The target, a YtkA-like domain-containing protein from unclassified Betaproteobacteria: MVRILPLLLLVVSSPLPAQATQAELRCRLTATDYVYDCSIKLARGGKPLQGLGVTVGADMPSMPMAHALKPVQAKPGKSPGDYEAKLDLEMLGEWAVKLTLRGPVTDQLVLLYDFDERGARPVTRSGKPPRR

The starting design, an 89-residue minibinder: SEEMEKLLSLASEEDKERIRELLEKFAGIPKIEEDDFEEAVYEIWEDFAERNGLTELSEEEQEKLFSIFASAIYENLVKLRFALRAKKQ

Predicted complex (target, then binder):
């Protein structure tokens, strides 16, 4: 009489992965004092994230211990999932833009962008090469 | 921060003079490029690092210390520019 039931499979059900927040930053230089008008598009799974509180900070990865930018609150843009902020950067170059999301979604994002007179472009990999 | 203060405490009077000259130069530039600022800081760093025996450290440690050094100088630049804006109104 064989009575063994192997138990077990513990089906370890992974929780469904939370969809990552997708963020796109577009900025235009407004003046010679490093002020950029920025729009921020936030979505998850292709759906705009409306009704968020969005705090925007920034630092330079090359000088990460400097206190370069006071965080600002973005205001809602004209379309769902769009937000607007004015960034007063102290220097042109590579910045880590930090988004803190509160409300229906809580999240924190870091976006690496290169800022120049033509606007802001995402840095695709690893940032600036080391000096020399 | 304490790390910045400790590192800058090793600066000679000549280093401090060169740092002040760098700050005065860049405080007057309306469009400071990161590469230009870092290059100017690096020229001071080379002598500072050699004088303080930091060139004996690994490249990774030297890059970290340079980043702290540059951050400390940049923070002083921001303070100087803020003070200059306040004097103009």
């Amino acid at each position: 009489m064989v009575r063994i039931l192997p138990l077990l499979l513990l089906v370890v059900s992974s929780p469904l992965p939370a969809q990552a927040t997708q963020a796109e930053l577009r900025c235009r230089l407004t003046a010679t004092d490093y002020v950029y008008d920025c729009s921020i598009k936030l979505a998850r799974g292709g759906k705009p994230l409306q009704g968020l509180g969005v705090t925007v900070g920034a630092d330079m990865p090359s000088m990460p211990m400097a206190h370069a930018l006071k965080p600002v609150q973005a205001k809602p843009g004209k379309s769902p999932g769009d937000y607007e902020a004015k960034l007063d950067l102290e220097m042109l170059g590579e910045w880590a833009v930090k988004l803190t999301l509160r409300g229906p979604v809580t999240d924190q994002l870091v976006l690496l962008y290169d800022f120049d007179e033509r606007g802001a472009r995402p840095v695709t990999r690893s940032g600036k090469p080391p000096r020399r | 921060s304490e790390e910045m203060e400790k590192l800058l405490s090793l600066a000679s009077e000549e280093d401090k003079e060169r740092i002040r000259e760098l700050l005065e130069k860049f405080a007057g530039i309306p469009k400071i490029e990161e590469d230009d600022f870092e290059e100017a800081v690096y020229e001071i760093w080379e002598d500072f690092a050699e004088r303080n025996g930091l060139t004996e450290l690994s490249e990774e440690e030297q890059e970290k210390l340079f980043s702290i050094f540059a951050s400390a100088i940049y923070e002083n630049l921001v303070k100087l520019r803020f003070a200059l804006r306040a004097k103009k109104q």

The site centres on two target loops, Met60 to Ala68 and Leu89 to Leu92, with Tyr34, Glu117 and Lys128 nearby. The binder meets it with helices 3 and 4, the loop leading into helix 3, and the start of helix 1. All structures here, and every gain, loss or tie, are computed estimates rather than measurements.

The first candidate, p.Ile68Val + p.Tyr74Phe, ranks better than the starting design. Both positions lie on helix 4, and the binder's Val68 packs against target Met65 as isoleucine did. Phe74 keeps tyrosine's contacts with target Met63, Ala66, Glu90 and Met91, loses Ala68, and adds Met60 and Trp95. A ring without a hydroxyl plausibly suits this largely nonpolar pocket, though neither mutation is tested alone. Both are carried forward.

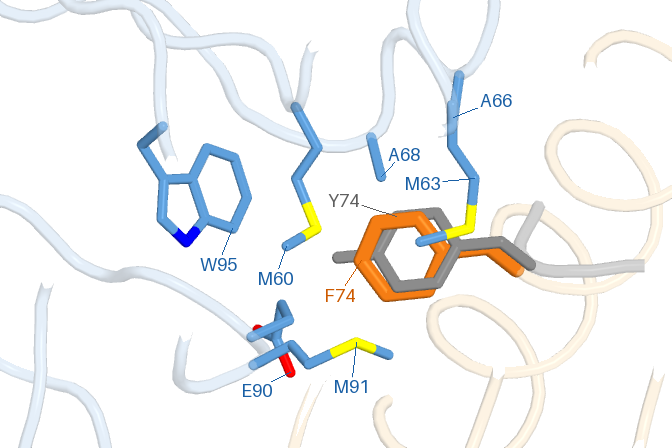
The p.Tyr74Phe mutation among target Met60, Met63, Met91 and Trp95, with the old side chain gray, the new one orange and target residues blue. The close-ups each come from a single predicted structure, whose polar contacts are dashed; some don't hold up in repeat predictions, and the text doesn't count them.

Further along helix 4, p.Arg81Lys is superior by the score and joins the best design so far. Lysine retains arginine's salt bridge to target Glu90 and its hydrogen bond to that residue's backbone, while giving up packing on target Tyr34. The positive charge survives, but the contacts do not explain the gain.

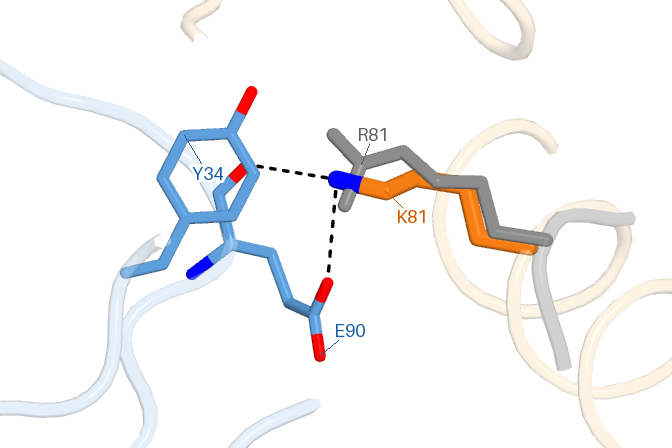
The p.Arg81Lys mutation beside target Tyr34 and Glu90.

The candidate p.Met4Ala + p.Val68Ile ranks worse and is dropped. The binder's Met4, on helix 1, and Val68 both rested on target Met65, and neither replacement holds a steady contact. Binder Glu3 and Ser71 also leave Met65, with Ser71 moving to target Pro64, although binder Phe74 now reaches Met65. Disturbed packing around this methionine may be the cost, but it cannot be assigned to either mutation.

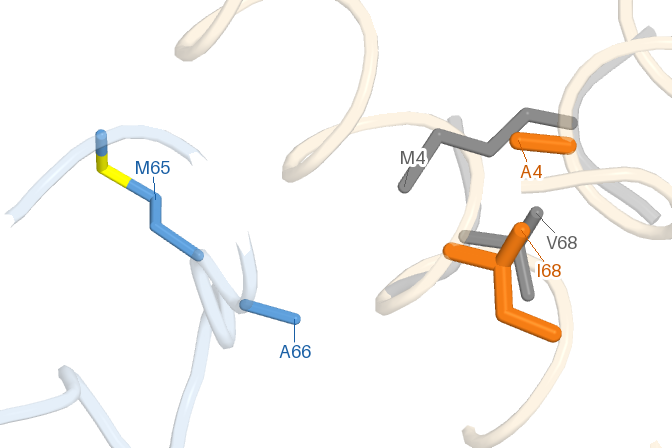
The mutations p.Met4Ala + p.Val68Ile with target Met65 and Ala66.

With p.Ser1His + p.Phe66Met, the design is inferior by the score, and neither mutation is kept. At the binder's N-terminus, serine only grazed target Met65, whereas histidine packs against target His67. On helix 4, methionine loses the contact that phenylalanine made with target Arg131. This exchange of peripheral contacts offers no clear cause.

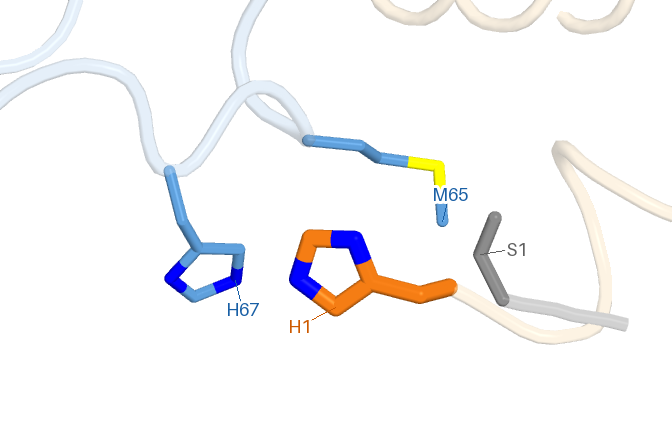
The p.Ser1His mutation near target Met65 and His67.

On helix 3, p.Glu38Leu ranks far better. Glutamate made a hydrogen bond to target Ser62 and a salt bridge to target Lys128; leucine gives up both and packs against target Met63. A carboxylate is costly to strip of water, so a moderately sized hydrophobic side chain probably serves better beside this methionine. Leu38 becomes part of the best design so far.

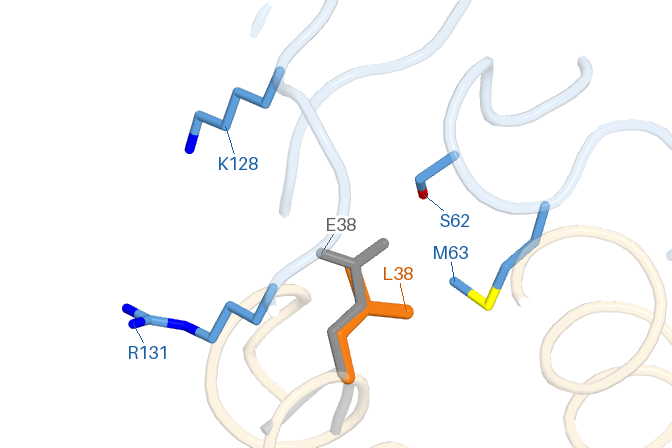
The p.Glu38Leu mutation with target Ser62, Met63, Lys128 and Arg131.

The candidate p.Phe66Ala ranks about level with that design and is not adopted. The binder's phenylalanine now lies against target Pro130, and alanine makes no lasting contact. Packing on the target's C-terminal tail from this position seems to contribute little.

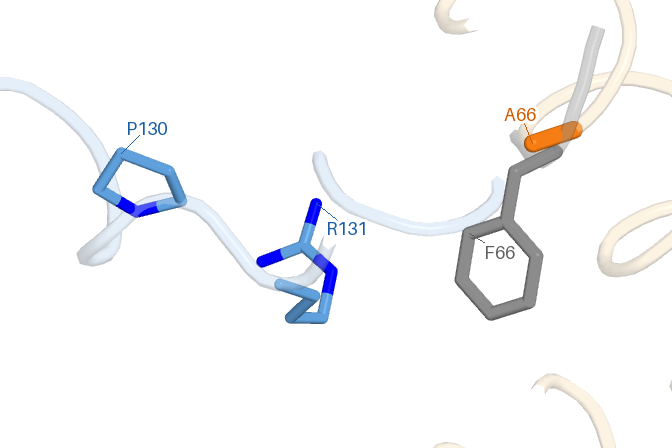
The p.Phe66Ala mutation near target Pro130 and Arg131.

In the middle of helix 4, p.Ser71Met is far inferior by the score and is discarded. Serine hydrogen-bonded to the backbone of target Met63 and Met65 while packing against both and Ala66. Methionine keeps the packing but has no hydroxyl for those bonds. Binder Glu3 and Met4 also lose target Met65, and binder Leu38 loses target Met63. A small polar side chain apparently lets the helix sit close to the loop.

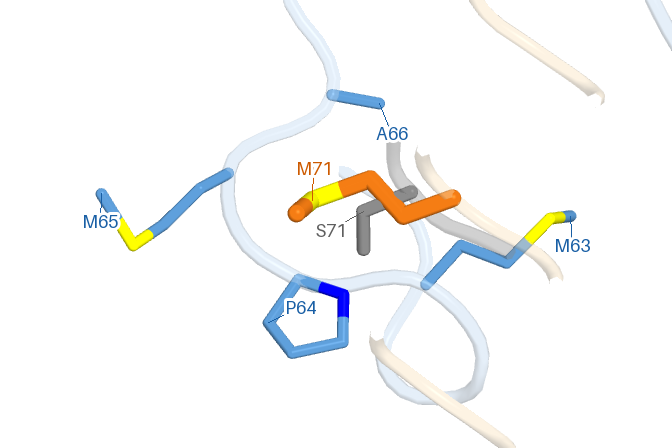
The p.Ser71Met mutation against target Met63, Pro64, Met65 and Ala66.

Combining p.Lys31Arg + p.Asp47Asn leaves the ranking essentially unchanged, so the best design so far stands. In the binder's loop, arginine keeps lysine's backbone hydrogen bond to target Tyr34 and its packing on Glu117, and adds salt bridges to target Asp33 and Glu117. Position 47, on helix 3, has no stable target contact in either form, while binder Tyr42 loses target Arg131. The new charge pairs bring no net benefit in this combination.

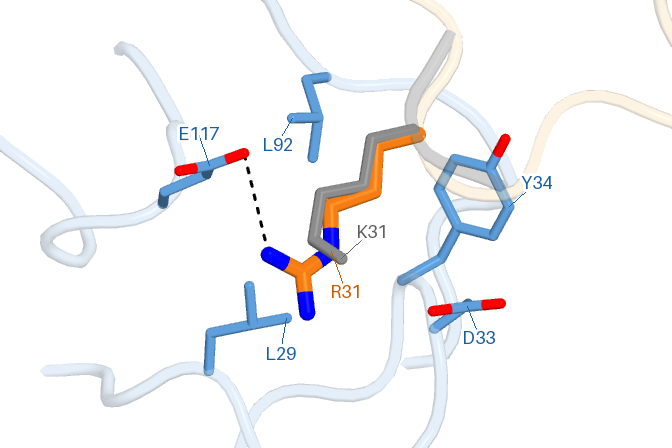
The p.Lys31Arg mutation with target Asp33, Tyr34, Leu92 and Glu117.

The pair p.Glu34Met + p.Glu75Thr ranks far worse and is set aside. At the start of helix 3, the binder's Glu34 hydrogen-bonded to target Ser62 and the backbone of Glu94. Methionine loses both bonds, keeps the Met60 packing and the main-chain bond to Leu92, and adds packing on target Met91, Gly93 and Trp95. On helix 4, threonine only brushes target Ala66, where glutamate packed, and His67. Binder Phe74 also loses target Trp95, and binder Arg85 its salt bridge to target Glu90. The missing hydrogen bonds are a plausible cause, but the two mutations are not separated.

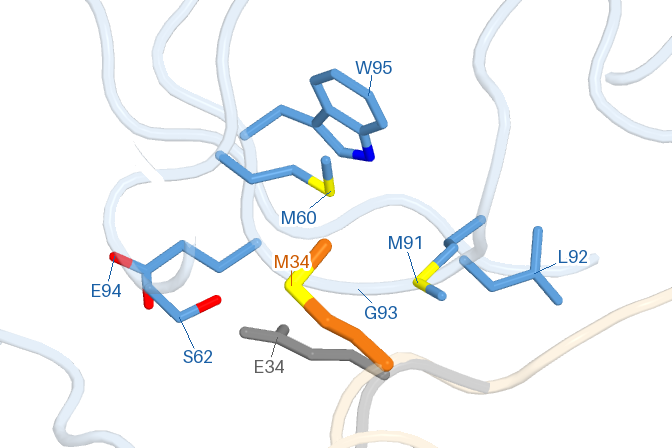
The p.Glu34Met mutation among target Met60, Ser62, Leu92, Glu94 and Trp95.

For p.Phe66Thr, the score shows no real difference, and phenylalanine stays. Threonine gives up target Pro130 and just skims Arg131. Binder Glu3 and Met4 lose target Met65, and binder Ser67 loses its bond to the backbone of target Ser62. The tie suggests that these contacts are individually modest and, with the alanine result, that position 66 is tolerant.

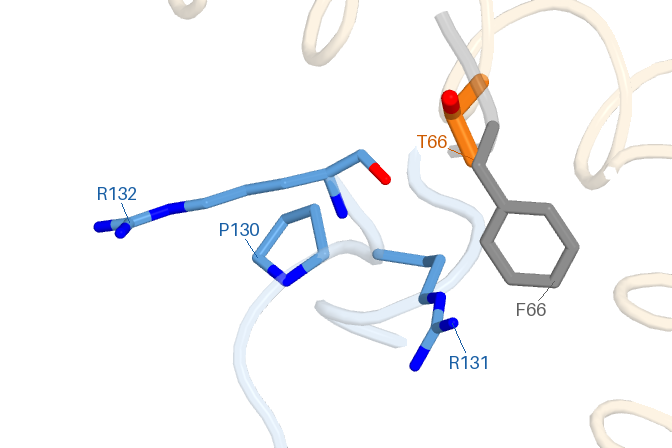
The p.Phe66Thr mutation near target Pro130, Arg131 and Arg132.

The loop mutation p.Ile32Gln is far inferior by the score and is not retained. Isoleucine packed against target Tyr34 and Met91, while its backbone hydrogen-bonded to Tyr34 and the main chain of Leu92. Glutamine keeps only a glancing contact with Leu92, and the binder shifts on the target. Binder Phe74 loses target Glu90 and Trp95, and binder Asp35 loses target Lys128. The hydrophobic side chain probably holds the loop in position for its backbone bonds.

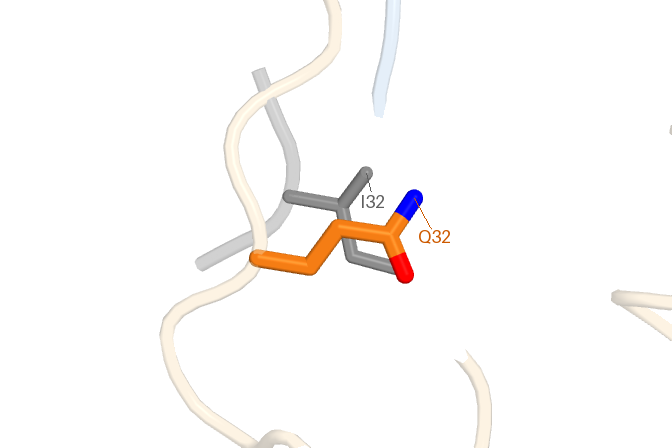
The p.Ile32Gln mutation, with the old binder laid onto the new pose and no target residue close enough to draw.

Back on helix 3, p.Leu38Phe ranks far worse, so leucine remains. The ring still packs on target Met63 and also reaches Ser62. However, binder Ile29, Pro30 and Lys31 all lose their backbone hydrogen bonds to target Tyr34, with the latter two packing against it instead. Hydrophobicity alone is evidently insufficient at position 38, where the larger, rigid ring may disturb how the binder sits.

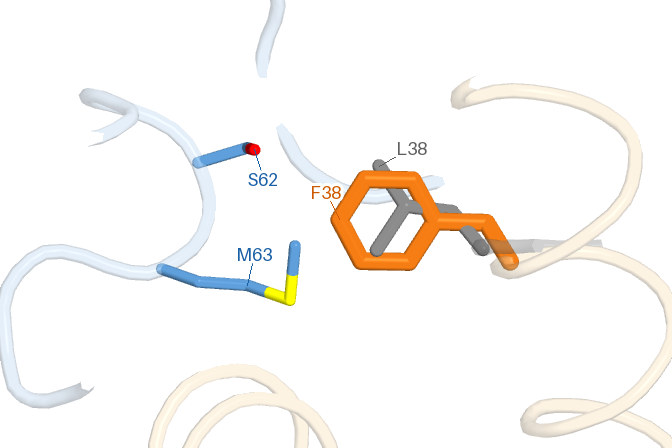
The p.Leu38Phe mutation beside target Ser62 and Met63.

With p.Ile32Asp, the candidate ranks far worse and is rejected. No reliable binding arrangement is predicted, so new contacts cannot be described. Aspartate would put a charge where isoleucine met target Tyr34 and Met91, and the result agrees with glutamine in suggesting a need for a nonpolar side chain.

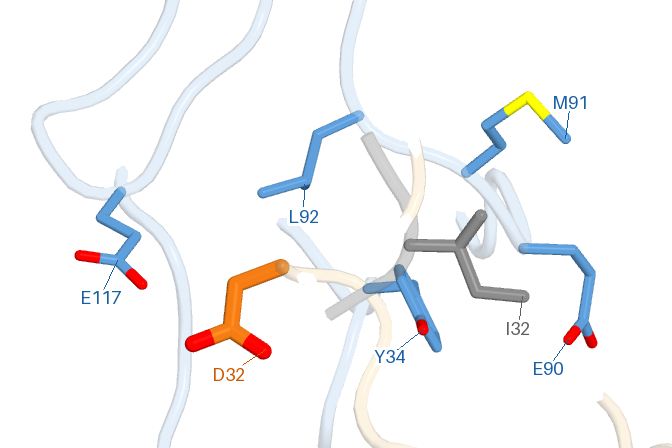
The p.Ile32Asp variant laid onto the earlier design's pose, with target Tyr34, Met91 and Leu92.

The helix 3 mutation p.Glu39Phe is roughly equivalent by the score and is not taken forward. Glutamate was only in fleeting contact with target Arg131, and phenylalanine finds no steady partner. Binder Asp35 loses its salt bridge to target Lys128 and binder Tyr42 its packing on Arg131, again suggesting that the target's tail matters little.

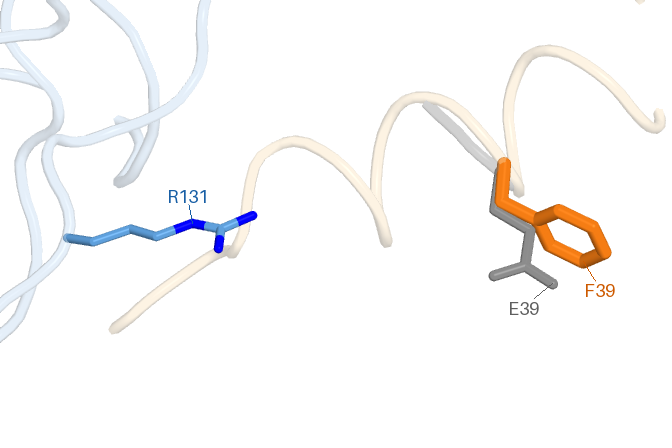
The p.Glu39Phe mutation near target Arg131.

Reversing a loop charge with p.Lys31Glu ranks far worse, and lysine is kept. The backbone bond to target Tyr34 persists, but the side chain leaves target Glu117, packs on Tyr34 and brings a negative charge close to target Asp33. Binder Phe74 also loses target Met60, Ala68 and Glu90. Repulsion from this acidic patch is the likely cause.

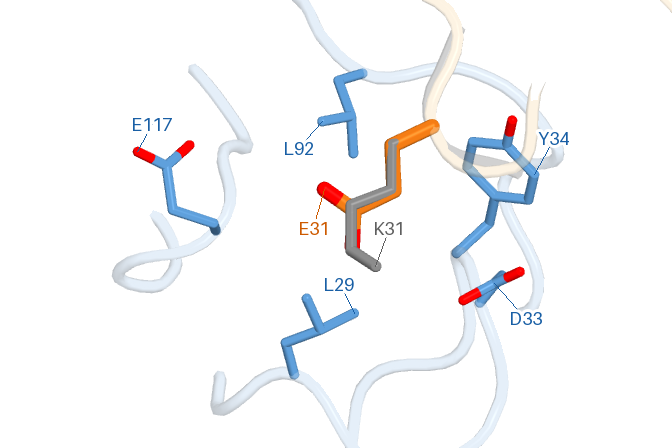
The p.Lys31Glu mutation with target Asp33, Tyr34 and Glu117.

The candidate p.Phe74Pro is far inferior by the score and goes no further. Phenylalanine was surrounded by target Met60, Met63, Ala66, Ala68, Glu90, Met91 and Trp95, whereas the proline variant cannot be placed on the target with confidence. Proline removes the ring from the pocket and tends to break helices, and either effect could be responsible.

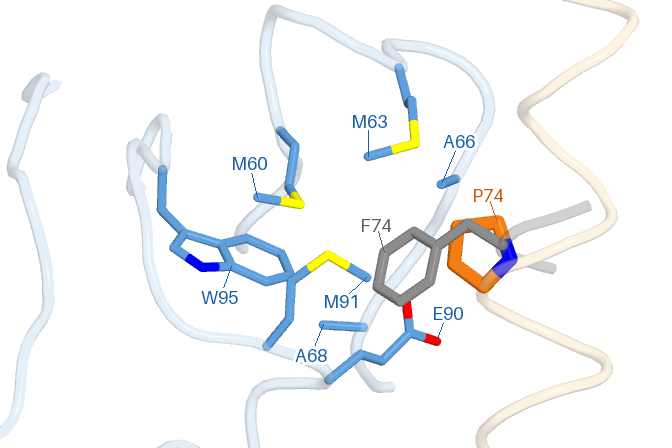
The p.Phe74Pro variant laid onto the earlier design's pose, among target Met60, Met63, Met91 and Trp95.

On helix 4, p.Lys81Glu ranks far worse and is not carried forward. Lysine's salt bridge to target Glu90 disappears, leaving glutamate only marginally in contact with Glu90 and Tyr34. Binder Lys31, Phe74 and Val78 also lose contacts with target Tyr34, Trp95 and Ala68, respectively. Position 81 appears to need a positive charge, which both lysine and arginine supply.

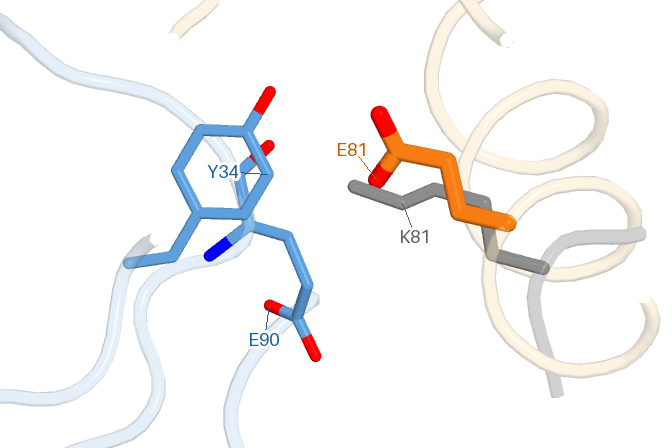
The p.Lys81Glu mutation facing target Tyr34 and Glu90.

On its own, p.Lys31Arg ranks about the same and is not adopted. Arginine again adds salt bridges to target Asp33 and Glu117, keeps the backbone bond to Tyr34, and here also packs on Leu92. These exposed charge pairs may gain little over contact with water, which would explain why either basic residue serves.

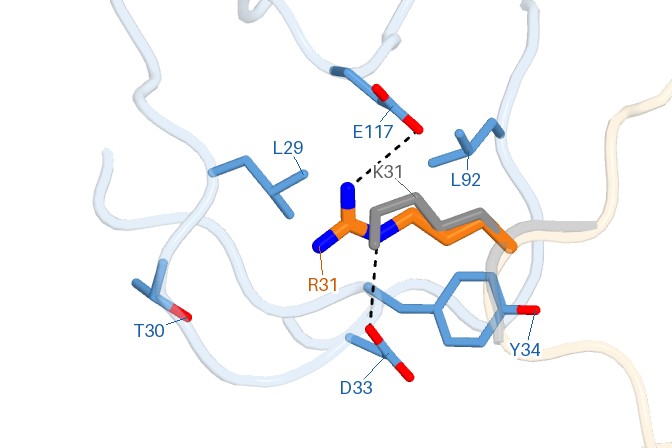
The p.Lys31Arg mutation near target Asp33, Tyr34, Leu92 and Glu117.

The best design overall carries p.Glu38Leu + p.Ile68Val + p.Tyr74Phe + p.Arg81Lys. It ranks far better than the start, and its interface is predicted with confidence.

Its sequence: SEEMEKLLSLASEEDKERIRELLEKFAGIPKIEEDDFLEAVYEIWEDFAERNGLTELSEEEQEKLFSVFASAIFENLVKLKFALRAKKQ

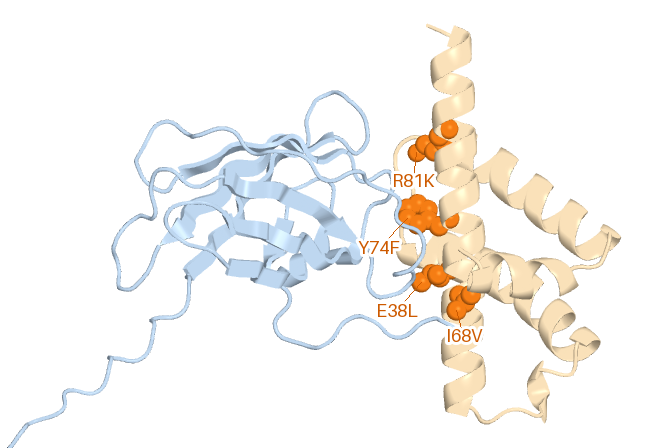
The whole final complex, with the target pale blue, the binder pale orange and the side chains that differ from the start as orange spheres.

For this target, the predictions favor a hydrophobic centre with a few well-placed polar groups. On the binder, that means phenylalanine at 74 in the pocket around target Met60, Met63, Met91 and Trp95, leucine at 38 against target Met63, and isoleucine at 32 between target Tyr34 and Met91. Binder Ser71 supplies a small hydrogen-bonding side chain against the backbone of the Met63 loop. Binder Glu34 and the packing of Met4 and Val68 on target Met65 are worth keeping, though they were changed only in pairs.

At the rim, the predictions favor lysine at binder position 81, opposite target Glu90, and lysine or arginine at 31, near target Asp33 and Glu117. They disfavor acids at either position, polar residues at 32, bulk at 71, an aromatic ring at 38 and proline at 74. Binder positions 39 and 66, facing the target's tail, tolerate the single mutations tried but show no predicted gain.